# Shaping a minibinder against a Uma2 family endonuclease

The target is a Uma2 family endonuclease, or possibly one domain of it, from an Armatimonadota bacterium. Its binding site combines an exposed strand, a neighboring helix and several loops.

Target sequence: MTLAENPRTEERFTTWTDWNGYLQILEAFKGRRIKITYDRGALELLTPSWLHESIKRYLAQLLDAACYQKDFDYTPGGSTTFRRQLLDRGLEPDECYFFSHPEQIGDHLTPEEMPPPDLAVEVEISRSSLDRLSIYQALGVPEVWCYSIEHTLRILRLGSDGYRAVKSSSYFPELPPDEVCGFVQLGLRKRSNAMLRAFGEWLARRAP

Starting binder, 76 residues: MSKEEAKKYFRGFLKFMEELISVLLKNSLSDSLKEFIENPEDIDVDFEKEDNTVYFTLRYGDQKAEFQVTDDEDLD

This is the structural model for those sequences.
């Protein structure tokens, strides 16, 4: 019997360790549905809720469909771990995308060799006690999407002074945040095919 | 969530993690977490509820661990 069997709850456990402890935890939880974040000694273990997982999948379906509609090549990274010993930091996004050199991304790269993604997606059902944006900044991730439990989407772009909220994605200028949120909510109510049909029709009406 | 339900969630999470606690937390806090699993009525764990989230703090000496449980909102 485990607490992780309650789909309506999301749990976070935070404590202190060091880099080697972080690596041991990553290995010990390999293949489990636990997201692990490490920031200069602070370790967080997240057991995502059903809602968390559903939202991240619907967001991915929308982004994948948008890429297909505009013939925009990419490699999806999923929840790949990005970690750097020299930065004493590591994390797993909910979803991530490689647009610059998608053909160079694959299982021949270790987590430390994996370049930062061009886009990381964060679903925020519960509040992390770690500053995940500071980790993305240290890694150099150009754009982060933060989708909240209130069904708002913030698009954050990395500048010289850190992340700032912007009105339009560099990669998906055709997708206003409020429309993305509307389609995710449609997916939650009516499931993937209804969401994707409505989204595809919407994209077609906006195509140049 | 009541205090007893909250302690049940925390204890359940620690049992889920039991295999790894002694490896990850090789200190007195790990022993305190194990003691809480075995004797939840004898261990005092601070907790605070805010909105739909319950926060737990377990302290031992100058060590601590934090646990939180967030209940998702229902969907139509």
């Amino acid at each position: 019997m485990t607490l992780a069997e309650n789909p309506r709850t999301e749990e976070r456990f935070t404590t202190w360790t060091d880099w080697n402890g972080y690596l041991q935890i990553l290995e010990a939880f390999k293949g489990r549905r636990i997201k692990i974040t490490y920031d200069r000694g602070a370790l967080e273990l997240l057991t995502p809720s059903w809602l968390h997982e559903s939202i991240k999948r619907y967001l991915a379906q929308l982004l994948d469909a948008a890429c297909y509609q505009k013939d925009f090549d990419y490699t999806p990274g999923g929840s790949t771990t990005f970690r750097r010993q020299l930065l004493d930091r590591g994390l797993e996004p909910d979803e991530c995308y490689f647009f610059s050199h998608p053909e160079q991304i694959g299982d021949h790269l270790t987590p430390e060799e994996m370049p930062p993604p061009d886009l990381a997606v964060e679903v925020e059902i519960s509040r992390s006690s770690l500053d995940r944006l500071s980790i993305y900044q240290a890694l150099g991730v150009p754009e982060v999407w933060c989708y909240s439990i209130e069904h708002t989407l913030r698009i954050l772009r990395l500048g010289s002074d850190g992340y700032r909220a912007v009105k339009s994605s560099s990669y998906f200028p055709e997708l206003p945040p409020d429309e993305v949120c509307g389609f995710v909510q449609l997916g939650l109510r009516k499931r993937s095919n209804a969401m994707l049909r409505a989204f595809g029709e919407w994209l077609a009406r906006r195509a140049p | 969530m009541s205090k007893e339900e909250a302690k049940k969630y925390f204890r359940g999470f620690l049992k889920f993690m039991e295999e790894l606690i002694s490896v990850l937390l090789k200190n007195s806090l790990s022993d305190s977490l194990k003691e809480f699993i075995e004797n939840p009525e004898d261990i005092d764990v601070d907790f605070e509820k805010e909105d739909n989230t319950v926060y737990f703090t377990l302290r031992y000496g100058d060590q601590k661990a934090e646990f939180q449980v967030t209940d998702d909102e229902d969907l139509d």

All structures and outcomes here come from computational prediction, not measurement. Each round changes the binder and compares it with the baseline, the best design so far.

## Round 1: L75->Y

Problem: Binder loop residue L75 grazes target L51. Is the L75->Y variant a stronger or weaker candidate?

Solution: Weaker, by prediction. Tyrosine rests against target I149, but the binder shifts and its D71 loses a salt bridge to target R8, which may outweigh the gain.

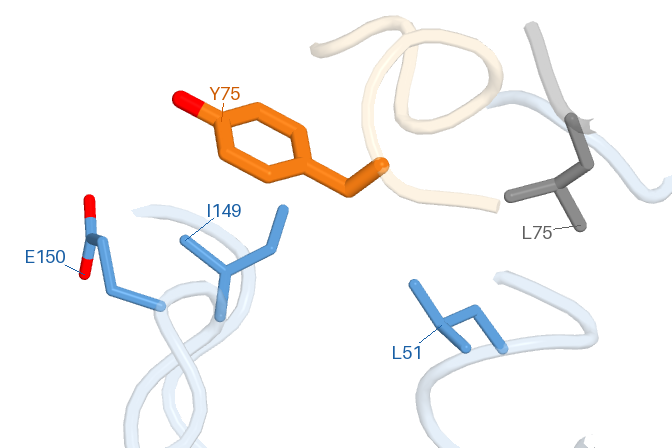
L75->Y near target L51, I149 and E150, with the old binder overlaid on the new pose (old side chain gray, new orange, target blue). Here and below, any dashes link polar atoms that lie close in one sampled model; only those that persist from model to model count as bonds in the text.

## Round 2: Y9->F, A65->L

Problem: Binder helix residue Y9 hydrogen-bonds to target N6 and touches T9, while strand residue A65 meets target F13. Do Y9->F and A65->L weaken or strengthen the grip?

Solution: They weaken the predicted grip. Phenylalanine, lacking the hydroxyl, loses those contacts, and leucine still meets target F13 in a shifted pose. Either change could be responsible.

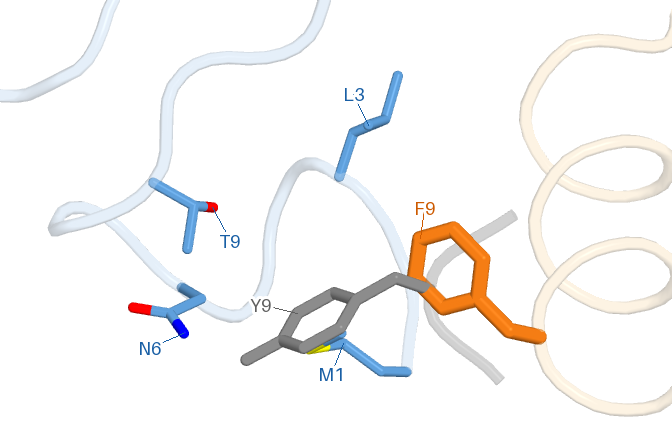
Y9->F near target M1, L3, N6 and T9.

## Round 3: F13->A

Problem: F13 in the binder's first helix lies against the target's own F13. Does F13->A compromise binding?

Solution: Yes, modelled binding suffers. Alanine makes no lasting contact, and binder Y9 leaves target T9. Losing the aromatic packing is the likely cost.

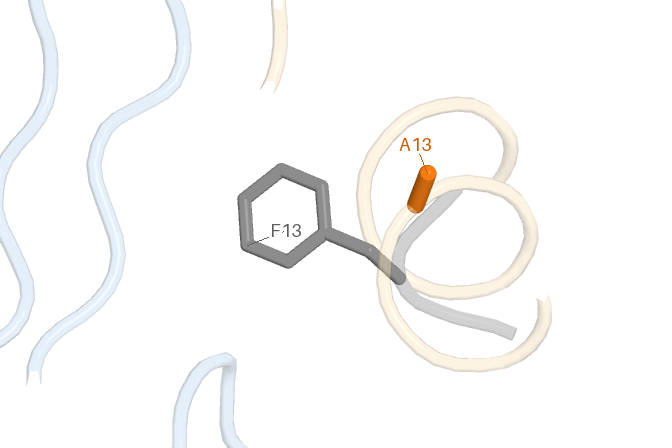
F13->A, with the old binder overlaid on the new pose.

## Round 4: Y9->F, L14->H

Problem: In the same helix, Y9 contacts target N6 and T9, and L14 brushes target F13. Are Y9->F and L14->H worth keeping?

Solution: No, predicted binding declines. Neither new residue holds the target, and the pose moves. Both variants with Y9->F fare worse, suggesting the hydroxyl matters here, though neither isolates it.

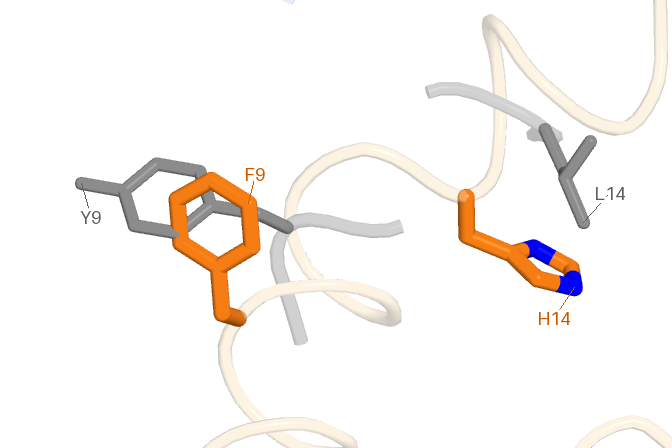
Y9->F and L14->H, with the old binder overlaid on the new pose.

## Round 5: G12->A, E66->I

Problem: Binder helix residue G12 grazes target T2 and L3, and strand residue E66 pairs backbones with target T14. Would G12->A with E66->I bind less well than the baseline?

Solution: No, it is predicted to bind better and becomes the baseline. Alanine grazes target E11, and isoleucine keeps the pairing. The binder resettles, with F16 and L20 replacing its F13 against target F13. Alanine may steady the helix, and isoleucine the strand.

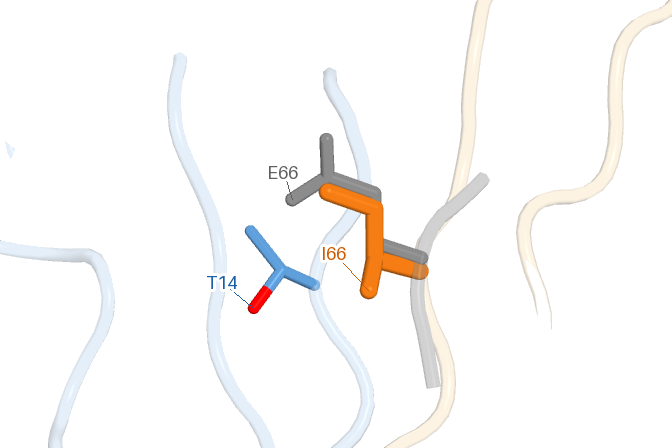
E66->I beside target T14.

## Round 6: L29->Y, Y55->F, I66->E, F67->W

Problem: Binder helix residue L29 grazes target Q24. In the binder's strands, Y55 grazes target R127, I66 pairs with target T14, and F67 contacts target E11 and F13. Do L29->Y, Y55->F, I66->E and F67->W make a stronger or weaker candidate?

Solution: Far weaker, by prediction. Positions 29 and 55 disengage, glutamate keeps the pairing, and tryptophan touches only target F13. No single change can be blamed.

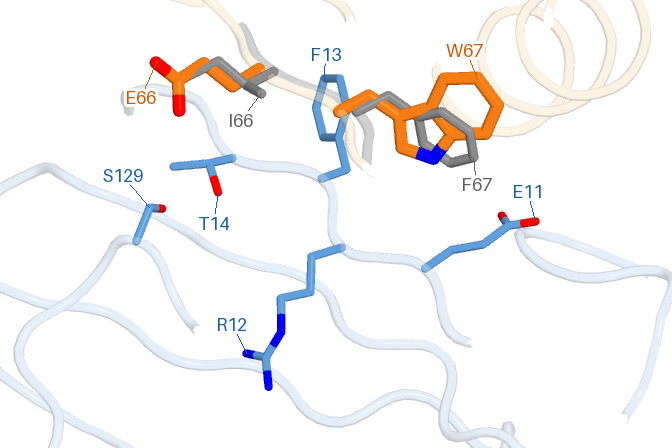
F67->W and I66->E near target E11, R12, F13 and T14.

## Round 7: S28->L, S32->W, F67->Q, E73->F

Problem: Binder loop residues S28 and E73 graze target Q24 and R8, respectively. Helix residue S32 hydrogen-bonds to target T17, and binder F67 contacts target E11 and F13. Do S28->L, S32->W, F67->Q and E73->F loosen or tighten the grip?

Solution: They loosen the modelled grip greatly. In a shifted pose, leucine meets target Q24, phenylalanine meets I149 and glutamine hydrogen-bonds to E11, while tryptophan holds nothing. Losing the ring against target F13 and the bonds to T17 may cost more than these contacts return.

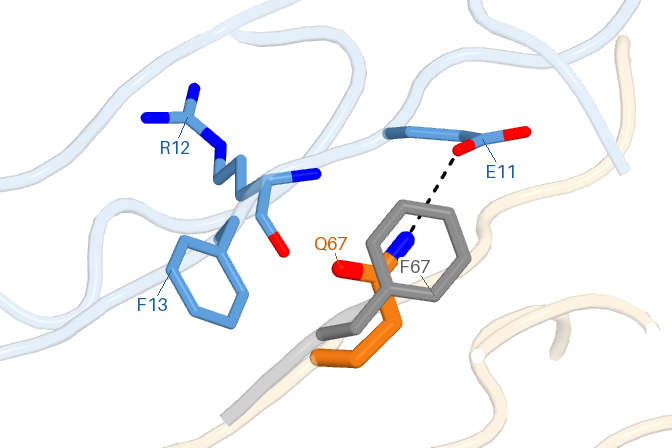
F67->Q near target E11, R12 and F13.

## Round 8: K8->L, L75->F

Problem: Binder helix residue K8 brushes target N6, and L75 now rests on target L51. Do K8->L and L75->F compromise binding?

Solution: No, predicted binding is about the same, and the baseline stays. Neither replacement keeps a steady contact, so the old contacts seem to contribute little here.

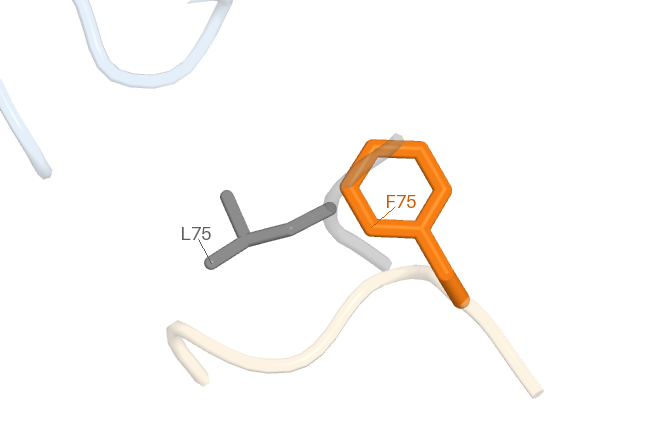
L75->F, with the old binder overlaid on the new pose.

## Round 9: I66->Q

Problem: Binder I66 pairs backbones with target T14. Is I66->Q worth adopting?

Solution: No, computed binding declines. The pairing survives, but binder S32 and L75 lose target T17 and L51, respectively. Branched isoleucine may support the strand better than glutamine or glutamate does.

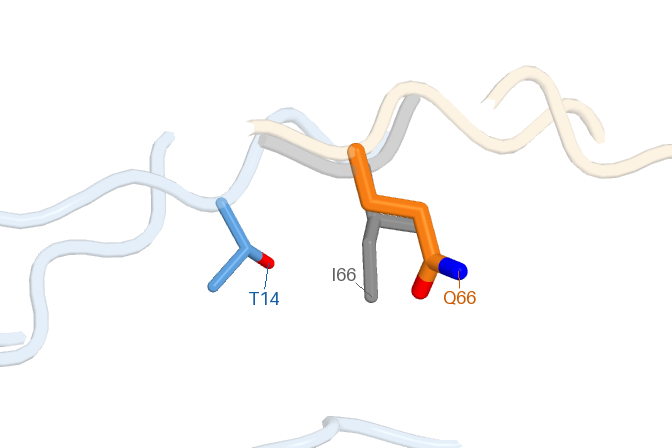
I66->Q beside target T14.

## Round 10: K15->R

Problem: K15, in the binder's first helix, just reaches target E5. Would K15->R bind less well than the baseline?

Solution: No, it is expected to bind better and is carried forward. Arginine lies along target L3 and A4 and forms a salt bridge with E11. Its longer reach and broad charged group probably suit this acidic neighborhood.

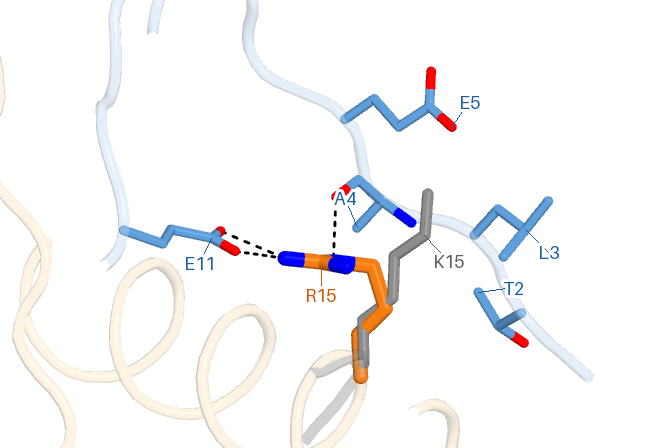
K15->R among target T2, L3, A4, E5 and E11.

## Round 11: A65->I

Problem: Binder A65 now sits against target F13 and T15. Is A65->I a stronger or weaker candidate?

Solution: Much weaker, the prediction says. Isoleucine keeps only target F13, and binder V23 and N27 lose target A28. The space may be too tight for a larger side chain.

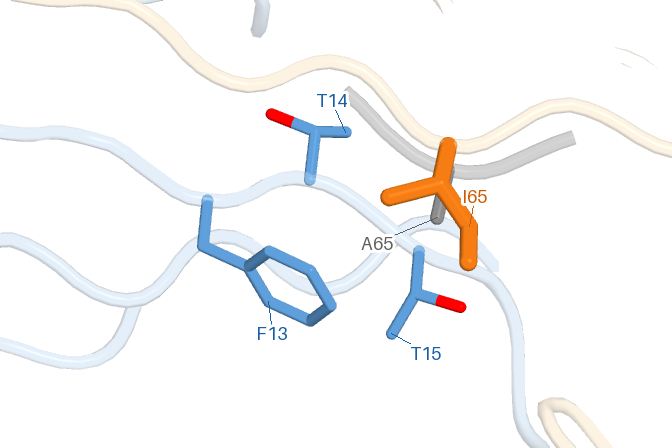
A65->I beside target F13, T14 and T15.

## Round 12: V23->A, E73->S

Problem: Binder helix residue V23 touches target A28 and F29, and E73 now forms a salt bridge with target R8. Do V23->A and E73->S weaken or strengthen the grip?

Solution: They weaken the computed grip. Alanine reaches only target F29. Serine still touches target R8, whose salt bridge passes to binder D72. Reduced hydrophobic packing is a plausible, though unisolated, cause.

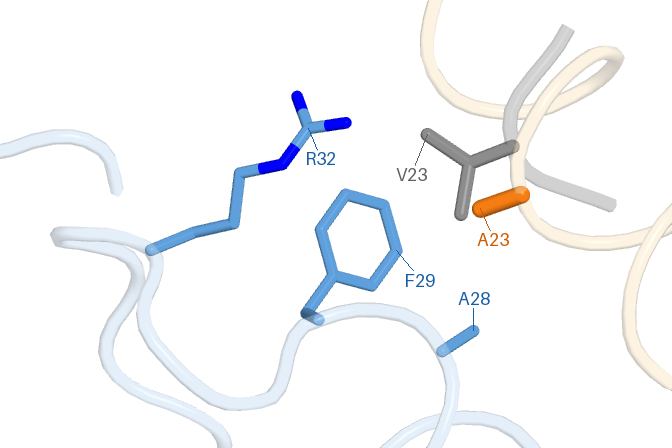
V23->A near target A28, F29 and R32.

## Round 13: N27->T, L29->F, D72->L, L75->Y

Problem: Binder loop residue N27 touches target A28, and helix residue L29 touches target Q24. In the binder's tail, D72 pairs backbones with target R8 and contacts L51, while L75 meets target I149. Do N27->T, L29->F, D72->L and L75->Y compromise binding?

Solution: No, they strengthen predicted binding, and all enter the baseline. Threonine only grazes the target, while phenylalanine covers target G21 and I25. Leucine keeps the pairing and reaches target I125, and tyrosine stays on I149. Added hydrophobic packing may explain the gain, but the credit belongs to the group, since L75->Y alone fares worse in round 1.

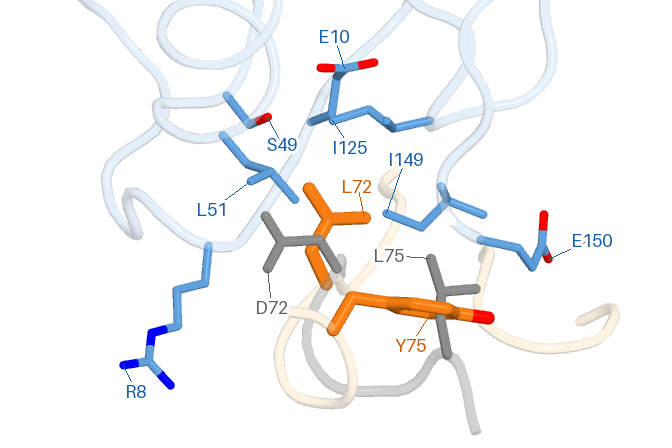
D72->L and L75->Y near target R8, L51, I125 and I149.

## Round 14: F47->Y, A65->I

Problem: Binder strand residue F47 has no lasting target contact, and A65 touches target F13. Are F47->Y and A65->I worth keeping?

Solution: No, predicted binding falls sharply. Tyrosine gains no contact. Isoleucine still meets target F13, but binder L20 loses it. As in round 11, crowding at position 65 is the likely reason.

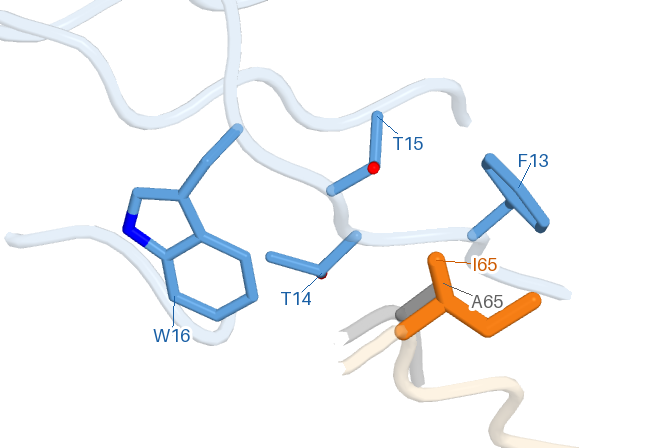
A65->I beside target F13, T14, T15 and W16.

## Round 15: V69->L

Problem: Binder strand residue V69 rests on target T9. Would V69->L bind less well than the baseline?

Solution: No, about as well by prediction, so the baseline stays. Leucine also reaches target E11, apparently with little benefit.

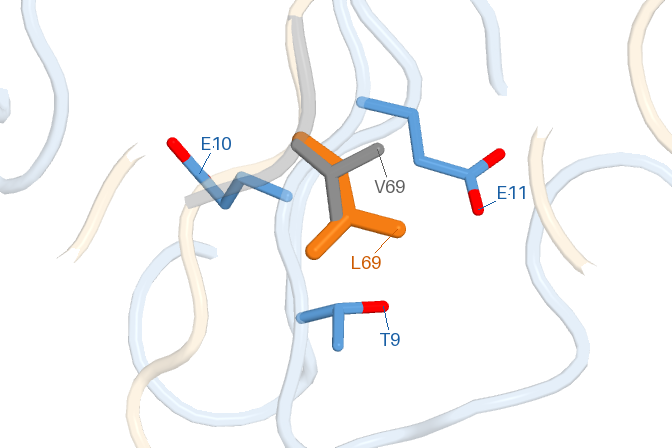
V69->L beside target T9, E10 and E11.

## Round 16: V69->L, E73->S

Problem: Binder V69 touches target T9, and E73 forms a salt bridge with target R8. Does V69->L with E73->S make a stronger or weaker candidate?

Solution: Stronger, by prediction, and both are kept. Leucine spans target T9 and E11, while binder S73 and Y75 gain backbone hydrogen bonds with target R8. Comparison with round 15 points to serine, at least alongside leucine, perhaps because it lets the tail settle around that arginine.

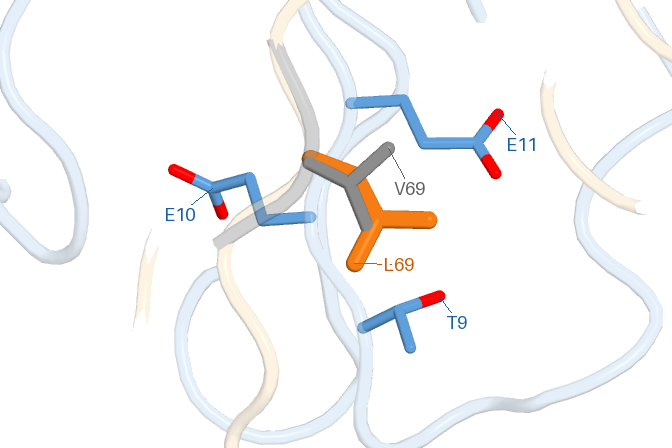
V69->L against target T9, E10 and E11.

## The resulting design

The round 16 design is the best overall, predicted to bind far better than the start, with a confidently modelled interface.

Final sequence: MSKEEAKKYFRAFLRFMEELISVLLKTSFSDSLKEFIENPEDIDVDFEKEDNTVYFTLRYGDQKAIFQLTDLSDYD

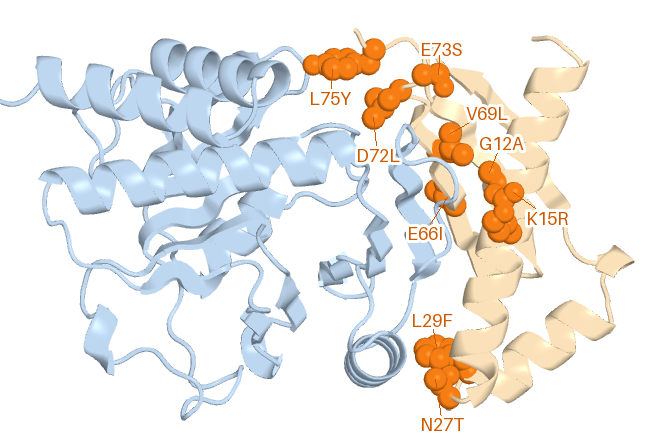
The whole final complex, target pale blue and binder pale orange, with side chains that differ from the start as orange spheres.

## What this target wants

The predictions favor a binder strand whose positions 66, 68 and 70 pair backbones with target T14, R12 and E10, with strand-friendly isoleucine at 66 and small alanine at 65.

From the helices, they favor hydrophobic side chains: binder F16, M17 and L20 around target F13, binder V23 against target A28 and F29, and binder F29 over target G21 and I25. Arginine at binder position 15 suits the nearby target glutamates, bridging to E11 at first and E5 in the final model.

In the tail, they favor binder L72, S73 and Y75 together, following L69. This set hydrogen-bonds with target R8 and covers target L51, I125 and I149.

They disfavor extra bulk at binder position 65 and glutamine at 66. Less certainly, since these come only in combinations, they also disfavor replacing binder Y9 or F67 and shrinking V23.